User: The target is a nucleotidyltransferase domain-containing protein from Anaerolineae.

Target sequence: MTEQLTPSLSNEIVRRIRATAEPEKIILFGSQARGESTANSDLDLFIIINSDLPRYKRAVPFYQALAGLGKAKDIVVYTPAEVAEWQTASCSLVATVLREGQVLYENQS

Starting minibinder: MKYLRRQFRFLKQEARENPLARELAKEPIELIERLFEEVDSKSGGELDEMQVKAASLIPEALYEAVSKIEANGVEVNKELRAFVQ

Predicted structure:
């Protein structure tokens, strides 16, 4: 059975992430964003946020924050500067996420 | 965990193409494969716990492998290098 991300689950994801840190943007990507998901599909999230951590250490707090949602997760965290650097590389993950992703939250500072 | 698997594929590609990288990354690669096997074997709350553990341990093993490889004058894929910096 194909199941789309419900507004309730989307709001809870955003709430938990924002309780951990304030991102510039949260983007759903992968099969869920393309409408190709099944009940067992991963929850693929791209989080844009300033961070003092090396890229490889940034996702752990968000994996912790999102535990218990009943979905396998794939969490990728980039800074705005890193997004700007990679967005024009057409084969990069960043370019793919920006092209195909569904924005769940955007900070309107 | 597809993003981490992507980074791991870059490491494995380097090891396949370069005998020195293969030797230097042998132990980190074996650890990462075991961690992904554990993730693949879990469901429910155990999956949540294993994903948190893997999200901490796999990137550190990637960092260790890349550090060893580049300390010996071999450059890895630029996306992988950027990931561990």
């Amino acid at each position: 059975m194909t199941e789309q991300l419900t507004p309730s689950l989307s709001n809870e994801i955003v709430r938990r992430i924002r309780a951990t840190a304030e991102p510039e943007k949260i983007i759903l990507f992968g099969s869920q964003a393309r409408g190709e998901s099944t009940a067992n599909s991963d929850l693929d999230l791209f989080i844009i946020i300033n961070s003092d951590l090396p890229r490889y250490k940034r996702a752990v707090p968000f994996y912790q924050a999102l535990a218990g949602l009943g979905k396998a997760k794939d969490i990728v965290v980039y800074t705005p500067a890193e997004v700007a650097e990679w967005q024009t590389a057409s084969c990069s993950l960043v370019a793919t996420v920006l092209r195909e992703g569904q924005v769940l939250y955007e900070n309107q500072s | 965990m597809k993003y981490l698997r992507r980074q791991f594929r870059f490491l494995k590609q380097e090891a396949r193409e370069n005998p020195l990288a293969r030797e230097l990354a042998k132990e980190p690669i074996e650890l990462i494969e075991r961690l992904f096997e554990e993730v693949d074997s879990k469901s429910g709350g155990e999956l949540d716990e294993m994903q948190v553990k893997a999200a901490s341990l796999i990137p550190e093993a990637l960092y260790e492998a890349v550090s060893k490889i580049e300390a010996n004058g071999v450059e890895v894929n630029k996306e992988l290098r950027a990931f561990v910096q």

All structures and outcomes here are computed predictions, unconfirmed by experiment.

Binder M1 touches target Y63 and pairs backbones with K73, while binder L47 rests on target A72. Does M1Y/L47I make the binder stickier?

Advisor: No, it is predicted to be less sticky. I47 still meets A72, and Y1 keeps Y63 but trades the K73 hydrogen bond for one to target D42. That trade may hurt, though neither swap is tested alone.

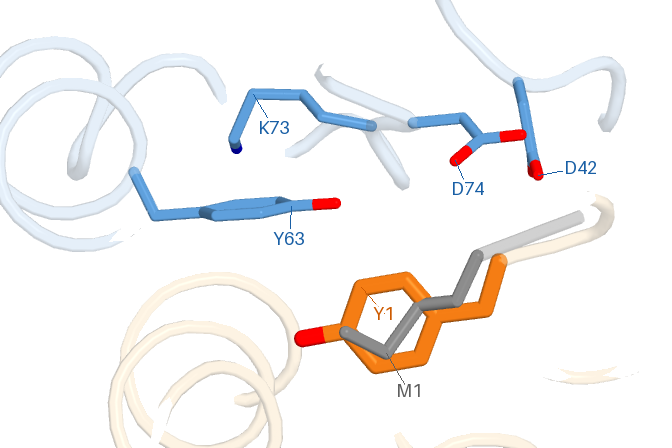
M1Y, with the old side chain gray, the new one orange, and target D42, Y63, K73 and D74 blue. Each close-up shows one of several predicted models, with close polar atoms joined by dashes; the text goes by what most predictions agree on, which may be fewer bonds.

User: Binder P59 lies against target Y56, and binder Q85 grazes target P54 and R55. Does P59F/Q85F leave affinity intact?

Advisor: No, predicted affinity drops sharply. F85 hardly engages, while F59 reaches target Y56, A59 and Y63. Its bulk may displace neighbors: binder M1 and Q51 leave target Y63, and binder F83 loses its backbone bond to Y56.

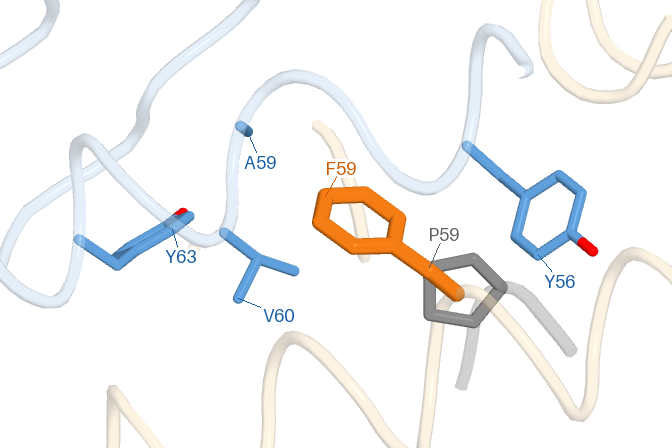
P59F beside target Y56, A59, V60 and Y63.

User: Binder D48 touches target A67, bonds to G68's backbone and forms a salt bridge with K73. The binder's own Y63 meets target Y56. Where does D48E/Y63H land relative to the baseline?

Advisor: Above it in the predictions, becoming the new baseline. H63 keeps Y56, while E48 retains the salt bridge and hydrogen-bonds to the backbone of target G68, L69 and G70. Glutamate's longer reach may suit this loop, though H63 could also contribute.

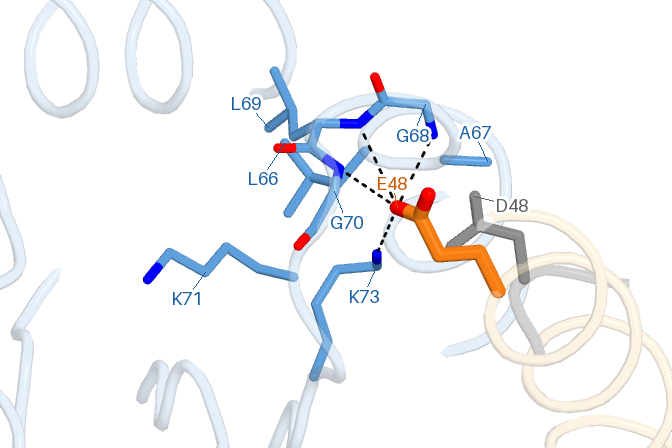
D48E beside target A67, G68, L69, G70 and K73.

User: Binder L47 now skims target A72, E48 holds that loop, and binder V52 contacts target Y63 and Q64. Is L47K/E48D/V52I enhancing, neutral or detrimental?

Advisor: Detrimental to modelled affinity. K47 finds no steady partner, D48 loses the L69 and G70 bonds, and I52 keeps valine's partners. A looser hold on the loop is one possible cause among the three swaps.

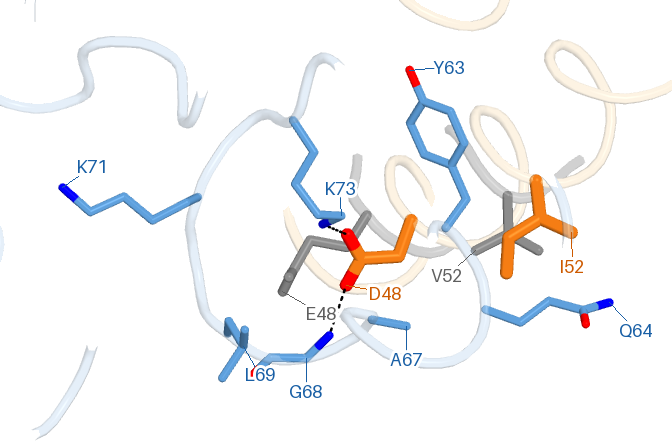
E48D/V52I beside target Y63, Q64, G68 and K73.

User: Binder A55 sits on target Y63, along the helix carrying loop-bound E48 and Y56-facing P59. Is binding lost with E48D/A55D/P59G?

Advisor: No, predicted binding is preserved, and the baseline stays. Here D48 makes all three loop bonds, so they do not require glutamate. D55 still meets Y63, while G59 nearly lets go of Y56. Opposing effects may cancel.

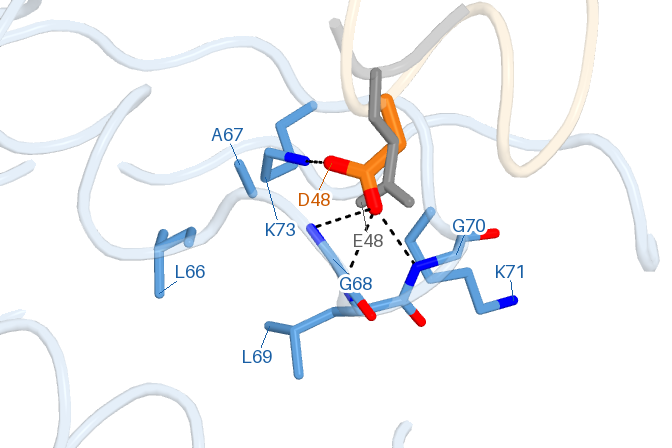
E48D beside target G68, L69, G70, K71 and K73.

User: Binder S56 brushes target V60, next to A55 on target Y63. Does A55D/S56A make the binder stickier?

Advisor: No, it is predicted to be far less sticky. The variant has no reliable placement on the target, so contacts cannot explain the result.

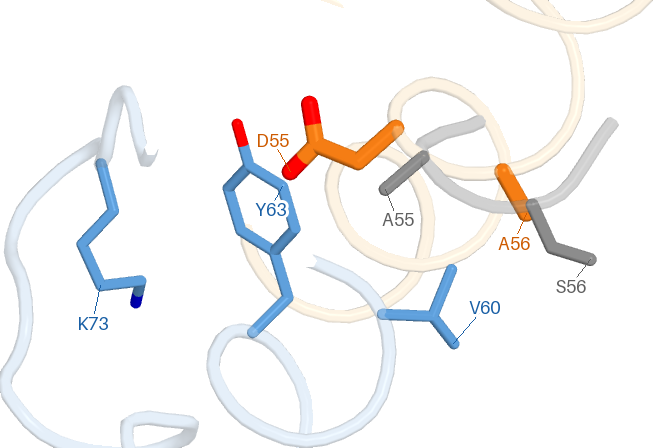
A55D/S56A with target V60, Y63 and K73.

User: Binder Q51 touches target Y63 and A72 and hydrogen-bonds to K73's backbone. Does Q51E leave affinity intact?

Advisor: Yes, computed affinity is about the same, and the swap is not kept. E51 preserves those contacts and adds a salt bridge to K73. The cost of shedding water from the charge may offset that attraction.

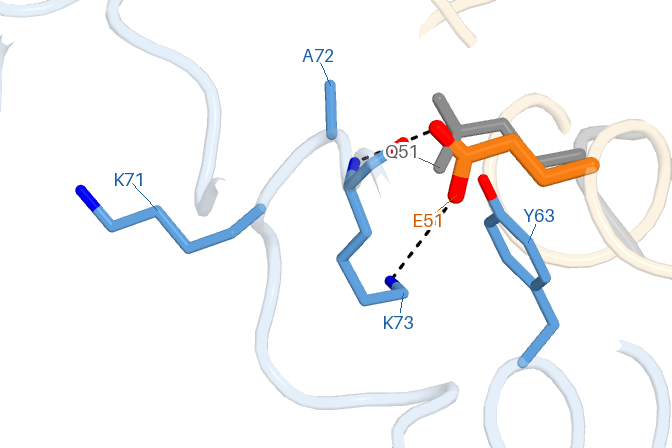
Q51E beside target Y63, K71, A72 and K73.

User: Binder Q51 bonds to target K73, and binder V52 leans on target Y63 and Q64. Where does Q51I/V52F land?

Advisor: Far below the baseline in predicted binding. F52 adds target V60, but isoleucine's side chain cannot hydrogen-bond to K73. Binder K2 also loses a salt bridge to target D42. Lost polar contacts, crowding by the ring, or both could be responsible.

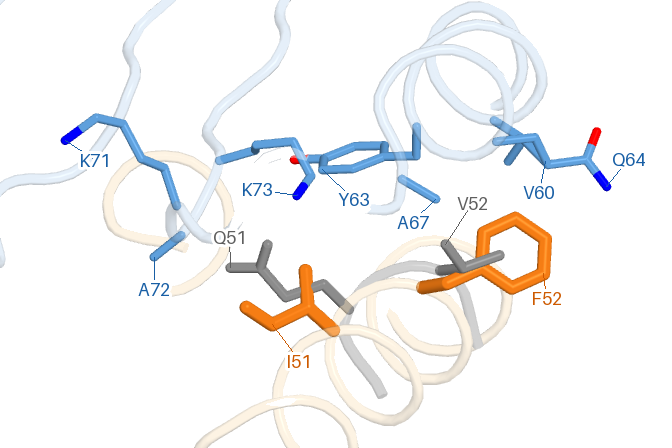
Q51I/V52F beside target V60, Y63, Q64 and K73.

User: How would you classify P59G alone, replacing the binder proline that rests on target Y56?

Advisor: As enhancing predicted affinity, so it joins the baseline. G59 scarcely reaches Y56, but binder E60 now settles against it, and binder S56 against target V60. Proline strains helices, so removing it may let this one sit better.

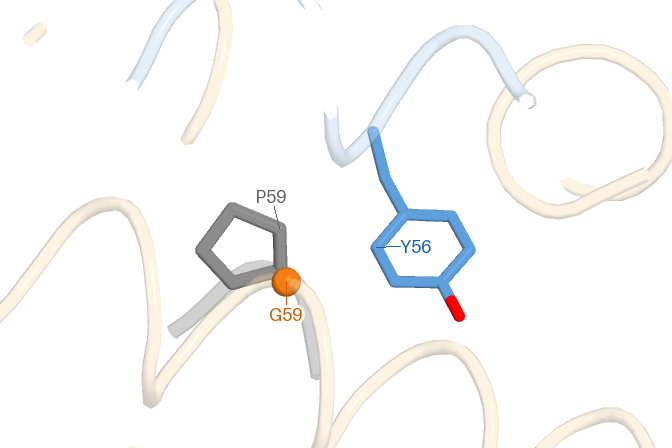
P59G beside target Y56.

User: Binder A55 still contacts target Y63. Is binding lost with A55D alone?

Advisor: Yes, predicted binding declines. D55 keeps Y63, but binder M1 leaves that ring and S56 leaves target V60. In this background, a charge beside those largely nonpolar side chains may disturb the fit.

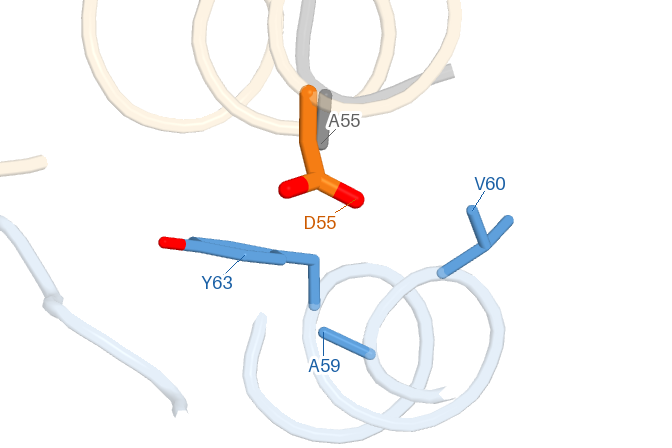
A55D beside target A59, V60 and Y63.

User: Binder F83 lies on target R55 and Y56, pairing backbones with Y56. Binder Q51 bonds to target K73, and Q85 skims target P54 and R55. Does Q51L/F83Y/Q85S make the binder stickier?

Advisor: No, it is expected to be much less sticky. Y83 and S85 keep the old contacts, but L51 retains only target Y63, and binder K2 loses salt bridges to target D42 and D74. That suggests position 51 matters, without isolating it.

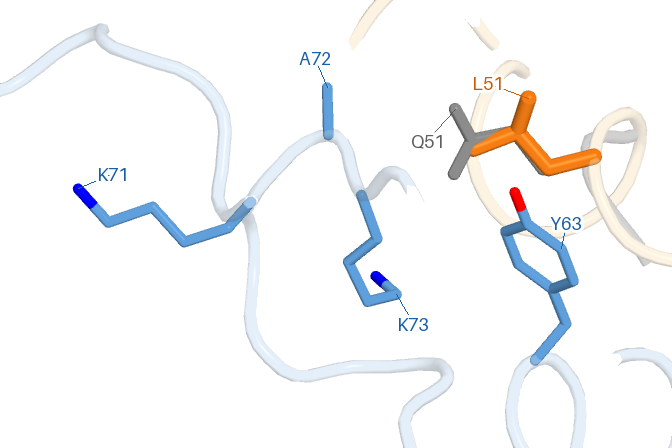
Q51L beside target Y63, K71, A72 and K73.

User: Binder E48 grips the target loop from A67 to K73, Q51 touches target Y63, A72 and K73, and A55 meets Y63. Does E48D/Q51E/A55D leave affinity intact?

Advisor: Predicted affinity actually increases, making this the baseline. D48 makes fewer loop bonds, but it and E51 both form salt bridges with K73, and D55 adds target V60. Only Q51E separates this design from the earlier E48D/A55D/P59G variant, so that swap appears to help in this company, perhaps through the second bridge.

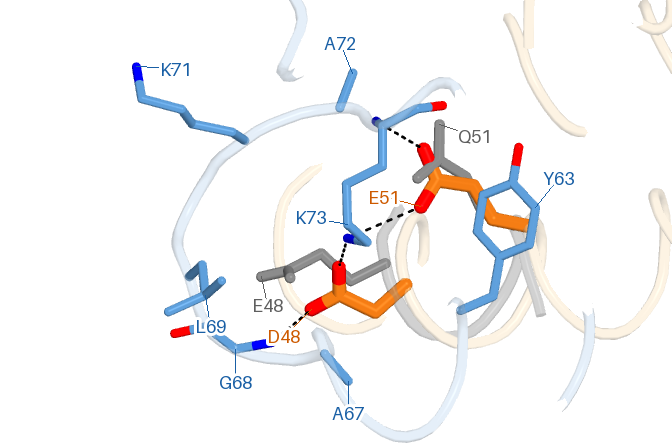
E48D/Q51E beside target Y63, A67, G68 and K73.

User: Binder K78 rests against target W86. Where does K78A land?

Advisor: On par in the predictions, and the baseline keeps K78. A78 has no lasting target contact, suggesting that the lysine's touch on the ring adds little.

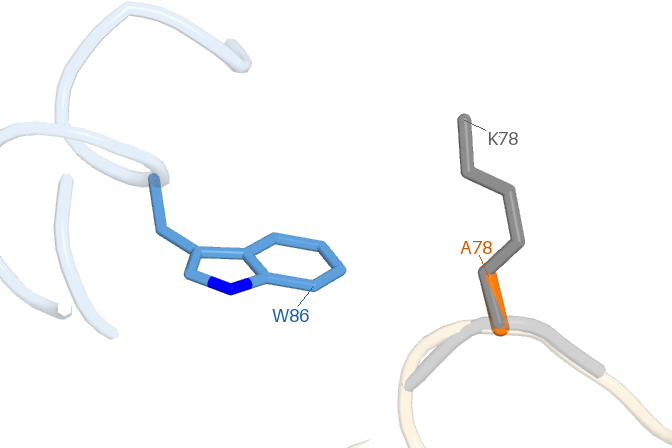
K78A beside target W86.

User: Binder K2 touches target D42 and D74 and forms a salt bridge with D44, while F83 holds target R55 and Y56. Is K2L/F83L enhancing, neutral or detrimental?

Advisor: Strongly detrimental to computed affinity. L2 keeps a backbone bond to D74 but has no charge for this acidic patch. L83 loses R55 and the backbone bond to Y56. Either loss could explain the drop.

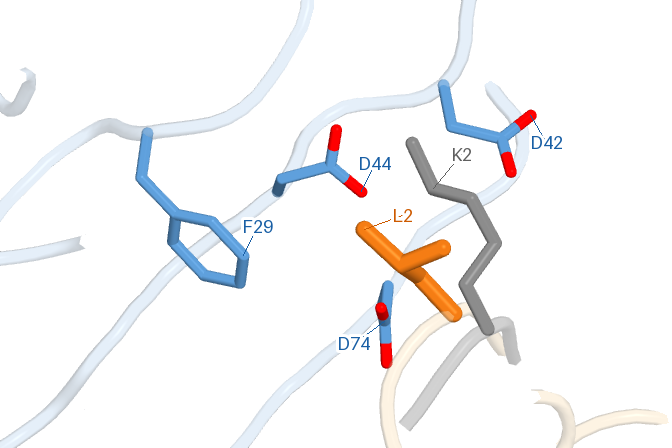
K2L beside target F29, D42, D44 and D74.

User: Binder M1 pairs backbones with target K73, and binder G59 only brushes target Y56. Is binding lost with M1E/G59M?

Advisor: Yes, predicted binding declines steeply. No dependable bound arrangement emerges, so the cause stays open.

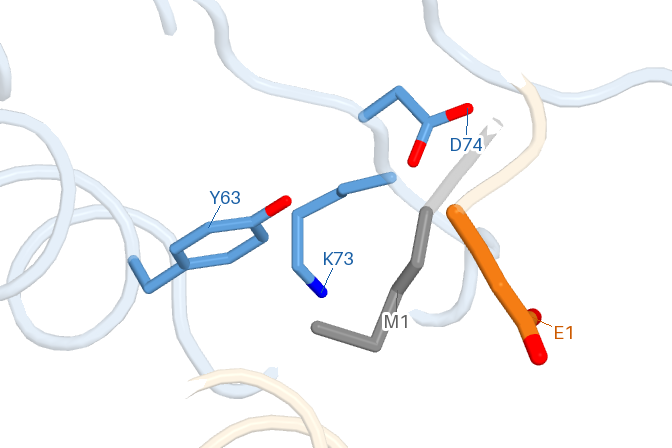
M1E with target Y63, K73 and D74.

User: Binder E51 touches target Y63 and holds K73 by both backbone and charge. Does E51N make the binder stickier?

Advisor: No, it is modelled as far less sticky. N51 keeps only Y63, and binder M1 also loses its K73 bond. Since neutral glutamine can hold that backbone, asparagine's shorter reach probably matters alongside the lost charge.

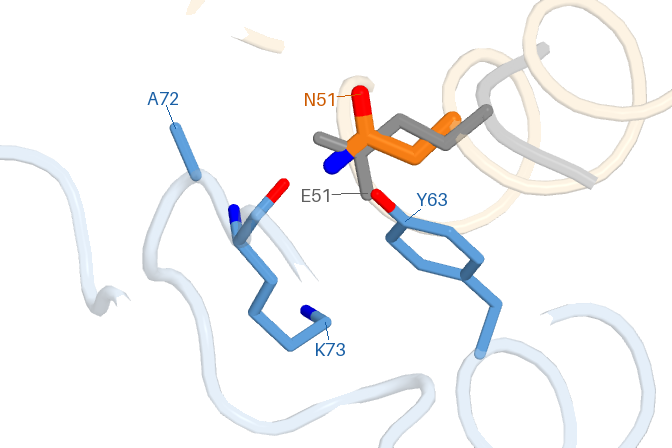
E51N beside target Y63, A72 and K73.

User: Which design is best overall?

Advisor: The one carrying Q51E/A55D/P59G/Y63H, with position 48 back at aspartate. It is predicted to bind far better than the start, with a confidently modelled interface.

Final sequence: MKYLRRQFRFLKQEARENPLARELAKEPIELIERLFEEVDSKSGGELDEMEVKADSLIGEALHEAVSKIEANGVEVNKELRAFVQ

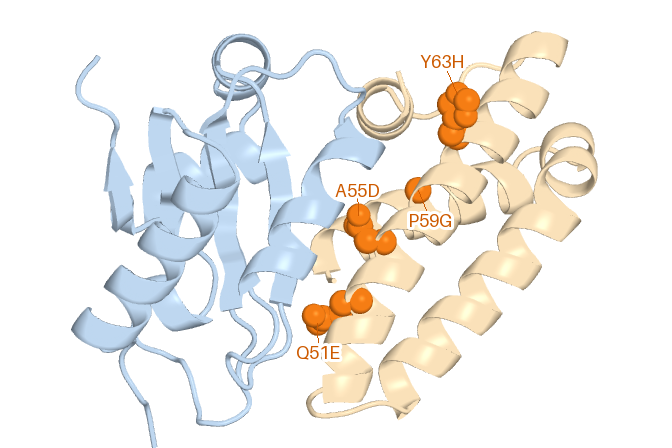
The final complex, with the target pale blue, the binder pale orange, and side chains that differ from the start as orange spheres.

User: What does this target want from a binder?

Advisor: The predictions favor acidic side chains around target K73: aspartate or glutamate at binder 48, and at 51 a residue long and polar enough to reach K73's backbone, with glutamate preferred alongside D48, D55 and G59. Variants with isoleucine, leucine or asparagine at 51 all fare much worse.

They also favor keeping binder M1, K2 at the acidic patch, V52 on target Y63 and Q64, and aromatic F83 on target R55 and Y56, though that evidence comes from combined swaps. Binder Y3 lies on target V76 and L93 and bonds to Y78, but is never varied. Binder K78 appears dispensable.

At binder 59, the predictions prefer glycine to proline, and bulky residues appear only in much poorer variants. Avoid judging swaps out of context: A55D lowers predicted binding alone, yet belongs to the best design.